# Nanobody edits against a molybdopterin synthase sulfur carrier subunit

The target was the molybdopterin synthase sulfur carrier subunit from Effusibacillus.

Target sequence: MMVSVLSYIPWLQQVNGEYQVDEGTTVYDLLHLVQEQHELDLQWDRDALVGINNRIAKATDILQASDQVVIMMPLNGG

Starting nanobody, numbered sequentially along the chain: QVQLQESGGGLVQAGGSLRLSCAASEHTDDVNATGWFRQAPGKEREFVAAIRLSDDRIYYADSVKGRFTISRDNAKRTQYLQMSSLKPEDTAVYYCAAILTVVDYGRFRISYYWGQGTQVTVSS

A model of the two together, with the target as the first chain:
Amino acid sequence: MMVSVLSYIPWLQQVNGEYQVDEGTTVYDLLHLVQEQHELDLQWDRDALVGINNRIAKATDILQASDQVVIMMPLNGG
Amino acid sequence: QVQLQESGGGLVQAGGSLRLSCAASEHTDDVNATGWFRQAPGKEREFVAAIRLSDDRIYYADSVKGRFTISRDNAKRTQYLQMSSLKPEDTAVYYCAAILTVVDYGRFRISYYWGQGTQVTVSS
Repeated sequence: MMVSVLSYIPWLQQVNGEYQVDEGTTVYDLLHLVQEQHELDLQWDRDALVGINNRIAKATDILQASDQVVIMMPLNGG
Repeated sequence: QVQLQESGGGLVQAGGSLRLSCAASEHTDDVNATGWFRQAPGKEREFVAAIRLSDDRIYYADSVKGRFTISRDNAKRTQYLQMSSLKPEDTAVYYCAAILTVVDYGRFRISYYWGQGTQVTVSS
């Protein structure tokens, strides 16, 4: 199934695009795929806040076909 | 309602230097990052530099690394962009920006606060 990634982090725009993933793929799994594909040295819990469409996502949330995974600046104090 | 005001733009010869300033109308403790973008005629606005406020990590676009330095003075609510070794391709309107993620009841939105811009022109 296909999902999309959209980063709102100005220095992390190379991750934007579509990703082919298996059914049952979690947000956590997708973030690690993205990190590997782009050879990024990120600490996702420090460096990003993640949503699905317009809602904040949990790392354990299961992706659905055509989901847009949004990467944002982390919340202060987080 | 933070308002940002840029200053320090101007005309400079290639190889020269300029320092841009951006003053904020109020303290921005809830902003996630502050920084600079630029827009040349007929091009999209592009990222230049930013400071992540949670840990003061600094990020630069590849085209400016080693030539530009971003800094801030929190007591004055001001950030600075020191530009050195300027090239004609650095010619653009430079915008100060603040970036905020807002979350209500598990929903989110991204807010950008933009200044009005300051022109930098680099002649050969």

All structures were predicted, and every verdict on binding was computed from their interfaces rather than measured.

## 1. D55→S

The CDR2 edit D55→S was disfavored by the calculation. It removed a negative charge, but neither the starting nanobody nor the mutant could be placed reliably on the target, so no contact explained the result.

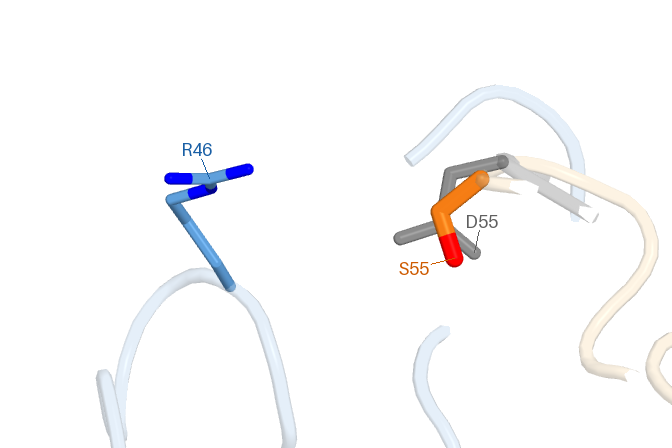
D55→S near target R46, with the old side chain in gray, the new one in orange and target residues in blue. The close-ups each come from a single predicted structure, whose polar contacts are dashed; some don't hold up in repeat predictions, and the text doesn't count them.

## 2. R52→W, T101→R, V103→Y and I110→F

The calculation disfavored R52→W in CDR2 combined with T101→R, V103→Y and I110→F in CDR3. All four side chains grew, and three became aromatic, yet the binding mode remained uncertain. No single edit could be blamed.

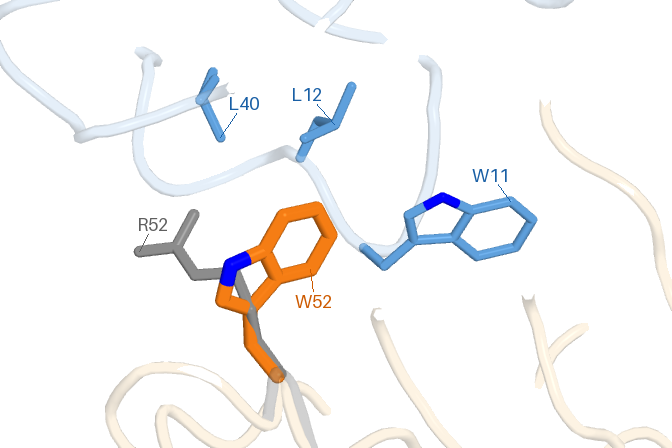
R52→W with target W11, L12 and L40, the old binder superimposed on the new pose.

## 3. Y59→W

Y59→W, in CDR2, was disfavored relative to the starting design. Tryptophan offered a broader aromatic surface than tyrosine, but no dependable placement emerged from which to explain the decline.

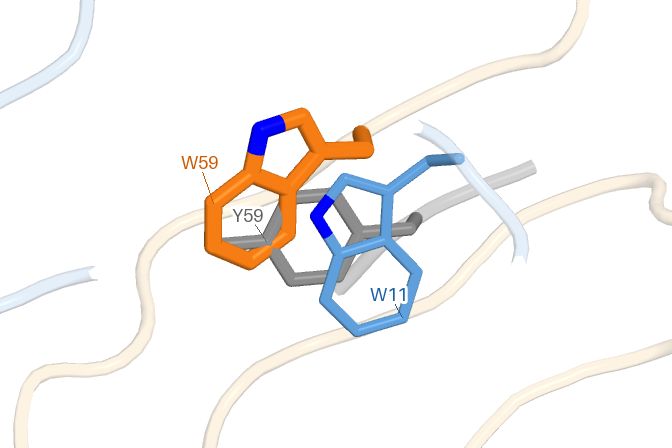
Y59→W beside target W11.

## 4. A33→R, S54→A, R57→K and I99→V

A mutant carrying A33→R in CDR1, S54→A and R57→K in CDR2, and I99→V in CDR3 was disfavored. The largest chemical change was the long, charged side chain at position 33, but its effect could not be separated from the rest. The interface was still unresolved, and the starting sequence remained the best design so far.

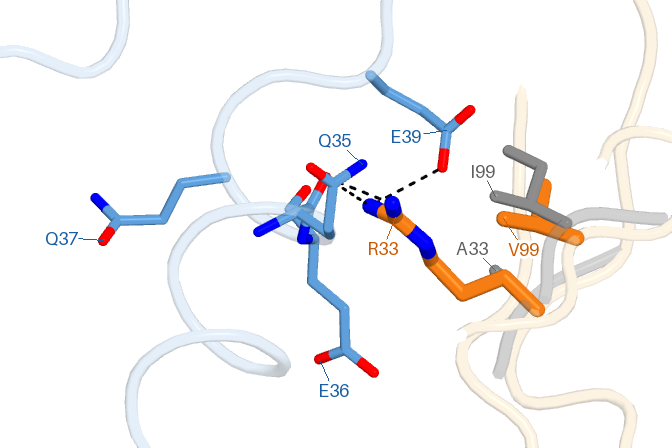
A33→R and I99→V with target Q35, E36, Q37 and E39, the old binder superimposed on the new pose.

## 5. I110→V

The CDR3 edit I110→V was favored by the calculation and carried forward. The nanobody now had a credible position on the target, with V110 resting against target Y8 and M72. Valine retains the branched, nonpolar character of isoleucine with one carbon fewer, which may have let the loop settle against these aromatic and methionine side chains.

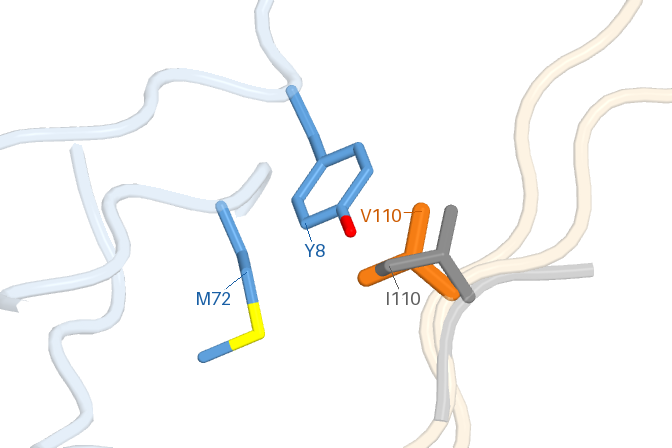
I110→V with target Y8 and M72.

## 6. L53→G

The calculation favored L53→G in CDR2, and this mutant became the best design so far. Leucine had made no consistent contact with the target, whereas glycine grazed target N76. In CDR3, binder F108 gained a contact with target G51. Since glycine contributed so little directly, the benefit probably came from removing bulk or allowing the CDR2 backbone more freedom.

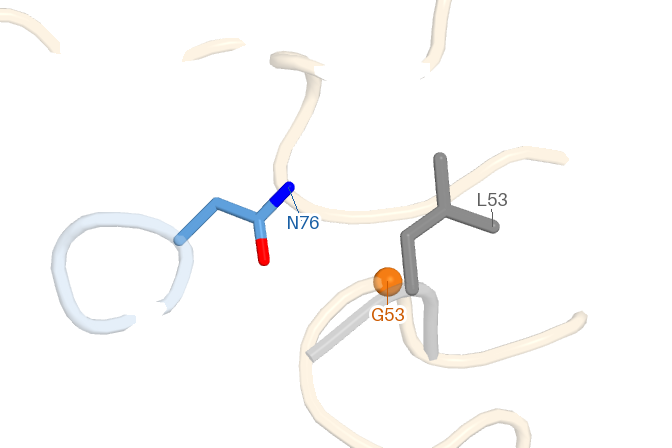
L53→G near target N76.

## 7. D30→E, R52→K, I99→P and G106→M

Together, D30→E in CDR1, R52→K in CDR2, and I99→P and G106→M in CDR3 were strongly disfavored. The mutant no longer had a reliable binding mode.

Beforehand, binder D30 had only brushed target N76, but the other three positions were more involved. R52 had lain against target W11 and M73 and formed a salt bridge with target D47. I99 had contacted target P10, and G106 had shared a backbone-to-backbone hydrogen bond with target I56. Lysine keeps the charge of arginine but lacks its flat guanidinium group, while adding proline and replacing glycine both restrict a loop. Any of these could have contributed.

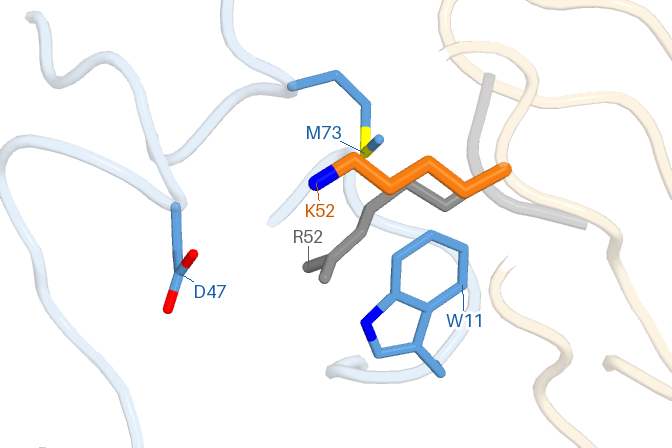
R52→K with target W11, D47 and M73, the mutant superimposed on the earlier design's pose.

## 8. D30→S, V31→F, T101→V and R107→G

D30→S and V31→F in CDR1, made with T101→V and R107→G in CDR3, were favored, and all four were kept.

Binder S30 made a hydrogen bond from its backbone to target N76, which aspartate had only skimmed. F31 retained the backbone bond that valine had made to the same residue. V101 contacted target M72 as threonine had, but with a methyl group in place of the hydroxyl, a plausible match for methionine. R107 had lain against target R55, bringing two positive charges together, whereas glycine only lightly touched target N54, R55 and I56.

Elsewhere, the backbone of binder Y105 gained a hydrogen bond to target R55. Binder F108 lost its contact with target G51 and its backbone bond with target N54, and binder R52 and R57 came near the like-charged target R46. Relief of repulsion at position 107 may have helped, but no edit was isolated.

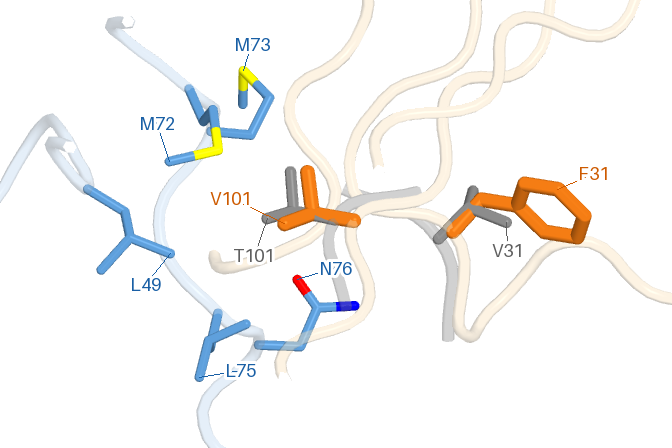
T101→V and V31→F with target L49, M72, M73, L75 and N76.

## 9. R52→I

On its own, the CDR2 edit R52→I was strongly disfavored by the calculation. Isoleucine preserved the contacts with target W11 and M73, added target P74 and removed a positive charge from beside target R46. However, it could not form the salt bridge with target D47. Binder R57 took up a bridge to D47 instead, and binder Y112 lost its packing against target Y8. The result suggested that nonpolar contact was insufficient at position 52, and that a bridge from another position was no substitute.

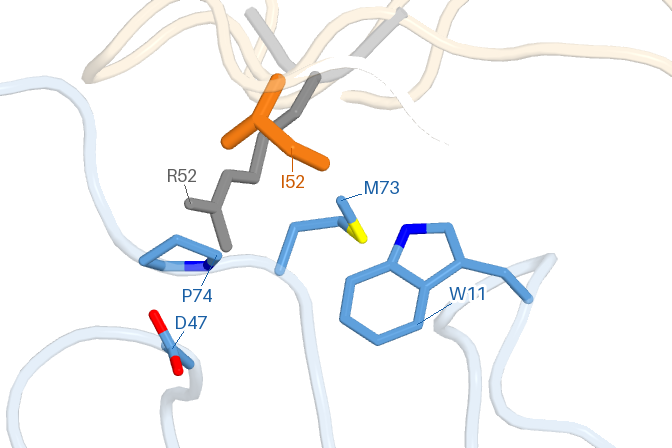
R52→I with target W11, D47, M73 and P74.

## 10. I99→V

I99→V, in CDR3, left the calculated outcome essentially unchanged and was not adopted. Although smaller, valine sat more fully against target P10 than isoleucine had. Binder A33 also reached P10 and binder V101 reached target M73, while the backbone of binder S54 lost its hydrogen bond to target N76. These changes may have offset one another, and either branched side chain appeared acceptable.

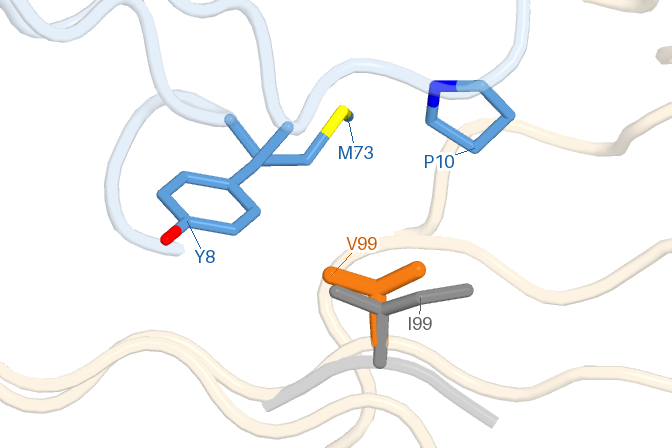
I99→V with target Y8, P10 and M73.

## 11. D29→N, G106→S, V110→F and Y112→V

The calculation strongly disfavored D29→N in CDR1 together with G106→S, V110→F and Y112→V in CDR3. No trustworthy placement remained.

Binder D29 had been marginal, just reaching target N76. G106 had supplied the backbone bond with target I56, V110 had fitted against target Y8 and M72, and Y112 had both contacted Y8 and hydrogen-bonded to its backbone. Because even isoleucine had fared worse than valine at position 110, crowding by phenylalanine was a plausible cause, though unproven in this combination.

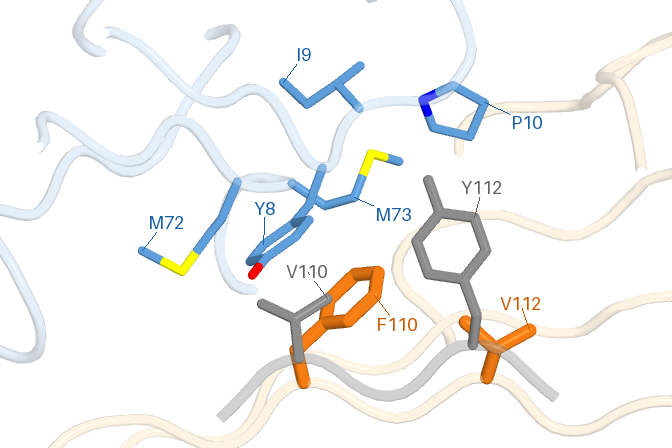
V110→F and Y112→V with target Y8, I9, P10, M72 and M73.

## 12. N32→F, R52→I, G53→A and F108→I

Combining N32→F in CDR1, R52→I and G53→A in CDR2, and F108→I in CDR3 was strongly disfavored. The position of the nanobody again became uncertain.

Binder N32 had contacted target M73 and hydrogen-bonded to the backbone of target P74, which a phenylalanine side chain cannot do. F108 had spanned target N53, N54, R55, I56, V70 and M72, a broad patch for isoleucine to cover. Alanine added bulk where G53 had grazed target N76. R52→I, which removed that residue's bridge to target D47, had already been very costly alone, so the effects of the other edits remained unknown.

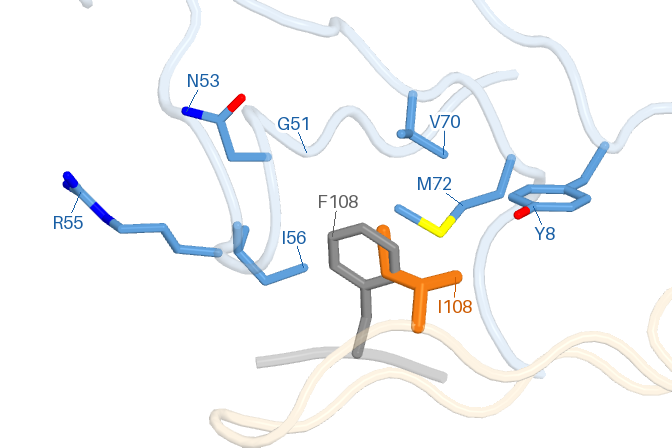
F108→I with target Y8, G51, N53, R55, I56, V70 and M72.

## 13. Y112→L

Y112→L, in CDR3, was disfavored. Leucine still lay against target Y8 but had no hydroxyl to bond with its backbone. Binder A33 and A50 gained contacts with target P10, binder R52 and R57 moved away from target R46, and binder S54 lost its backbone bond to target N76. The edit thus affected distant parts of the interface, and the decline could not be assigned to one interaction.

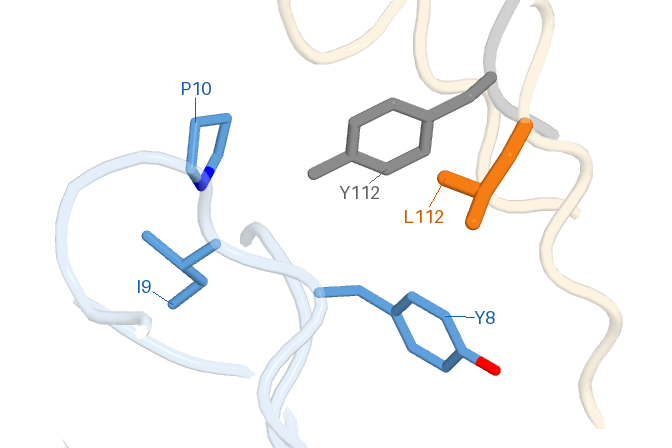
Y112→L with target Y8, I9 and P10.

## 14. G53→R, V103→M, F108→Y and Y112→E

The calculation disfavored a mutant with G53→R in CDR2 and V103→M, F108→Y and Y112→E in CDR3.

Binder R53, like glycine, made only glancing contact with target N76. M103 extended valine's contacts with target I56 and L75 to include L49. Y108 covered much the same patch as phenylalanine, exchanging target N53 for G51 and adding a backbone-to-backbone bond with target N54. E112 stayed against target Y8 without the hydrogen bond.

Binder A33 and A50 again reached target P10, R52 moved away from target R46, and S54 lost its bond to target N76. The added contacts brought no net benefit, possibly because of bulk at position 53 or charge at position 112.

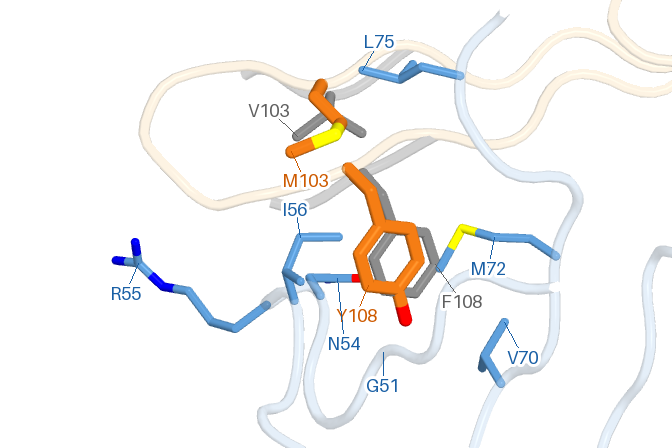
F108→Y and V103→M with target G51, N54, R55, I56, V70, M72 and L75.

## 15. Y112→V

The single CDR3 edit Y112→V was neither favored nor disfavored, and tyrosine was retained. Valine kept the contact with target Y8 and lost the hydrogen bond to its backbone, so that bond appeared dispensable. As with leucine, binder A33 and A50 gained target P10, and binder R52 and R57 withdrew from target R46.

This time the bond from binder S54 to target N76 survived. Its loss had been tolerated in mutant 10, however, so the contacts did not fully explain why valine fared better than leucine.

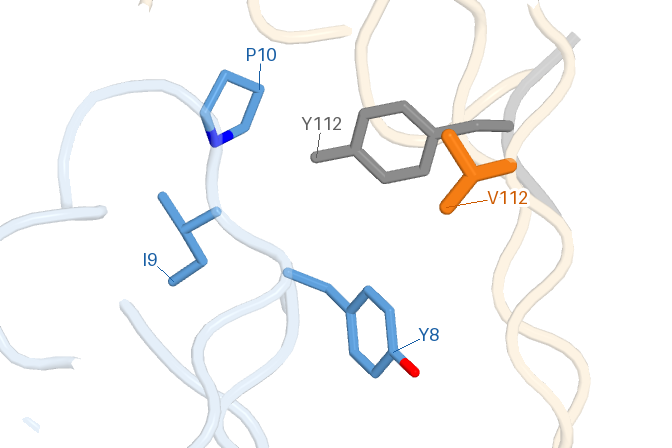
Y112→V with target Y8, I9 and P10.

## 16. G53→L

G53→L, which restored the original CDR2 residue, was strongly disfavored by the calculation. Leucine touched target N76 as lightly as glycine had, but the backbones of binder S30 and S54 both lost their hydrogen bonds to it. Binder R52 also moved away from target R46. In agreement with mutant 6, glycine probably mattered by letting the neighboring backbone in CDR1 and CDR2 close around N76.

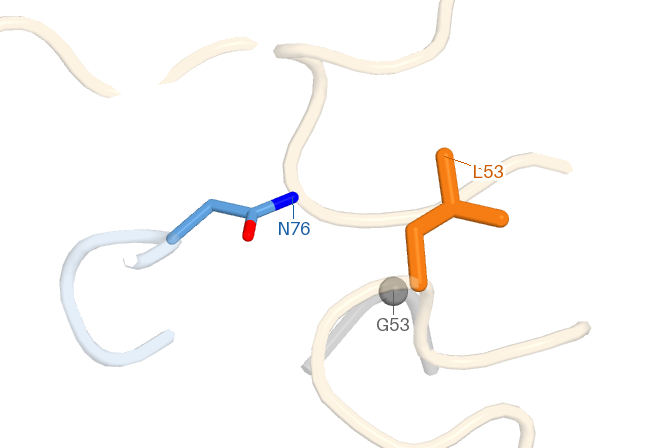
G53→L near target N76.

## 17. Y59→R

The calculation favored Y59→R in CDR2, and the edit was kept. Arginine lay against target W11, as tyrosine had, and binder R52 gained a contact with target P74. A guanidinium group can form a cation–π interaction with tryptophan, which might explain the gain, although the contacts did not establish that geometry. Tryptophan at this position had been disfavored, albeit in a design without a settled interface.

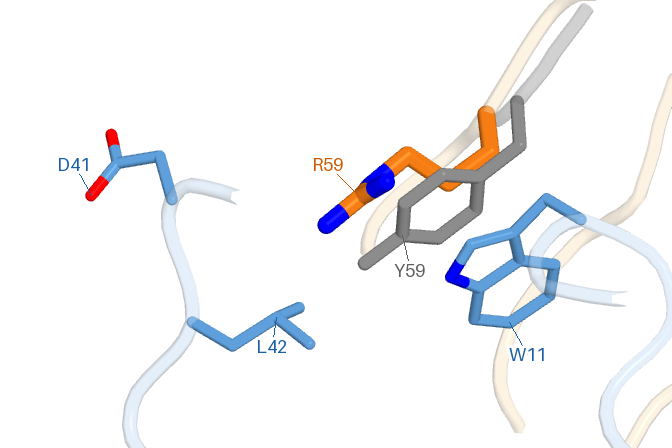
Y59→R with target W11, D41 and L42.

## Final design and target preferences

Mutant 17 was the best design overall, carrying D30→S, V31→F, L53→G, Y59→R, T101→V, R107→G and I110→V. It was strongly favored over the starting nanobody, and its interface was predicted with confidence.

Final sequence: QVQLQESGGGLVQAGGSLRLSCAASEHTDSFNATGWFRQAPGKEREFVAAIRGSDDRIRYADSVKGRFTISRDNAKRTQYLQMSSLKPEDTAVYYCAAILVVVDYGGFRVSYYWGQGTQVTVSS

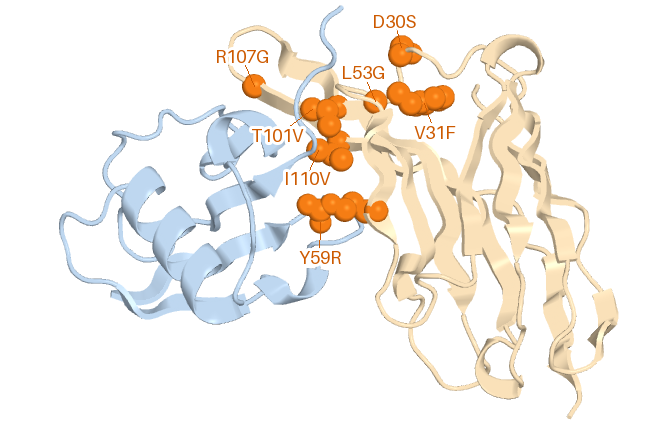
The final complex, with the target in pale blue, the binder in pale orange and side chains that differ from the start as orange spheres.

The predictions favored a largely nonpolar CDR3 surface. Binder V110 met target Y8 and M72, V101 met M72 and L75, V103 met I56 and L75, and F108 covered N53 to I56, V70 and M72. The backbones of binder Y105 and G106 bonded to target R55 and I56. Of these positions, only 110 was tested alone, and the smaller valine was preferred to isoleucine. Position 99 accepted isoleucine or valine against target P10, and position 112 accepted tyrosine or valine against target Y8.

Around target W11, the predictions favored arginine at binder positions 52 and 59, with R52 also bridging to target D47. Framework F37 and F47 added aromatic contact with target P10. Glycine was preferred at position 53, where it appeared to let the backbones of binder S30 and S54 join that of F31 in bonding to target N76. Nearby, binder N32 bonded to the backbone of target P74.

The clearest things to avoid, by these predictions, were isoleucine in place of R52 and leucine at position 53, followed by leucine at 112. Evidence from combined edits also argued, less firmly, against phenylalanine at 110, replacing G106 and placing a positive charge at 107 beside target R55.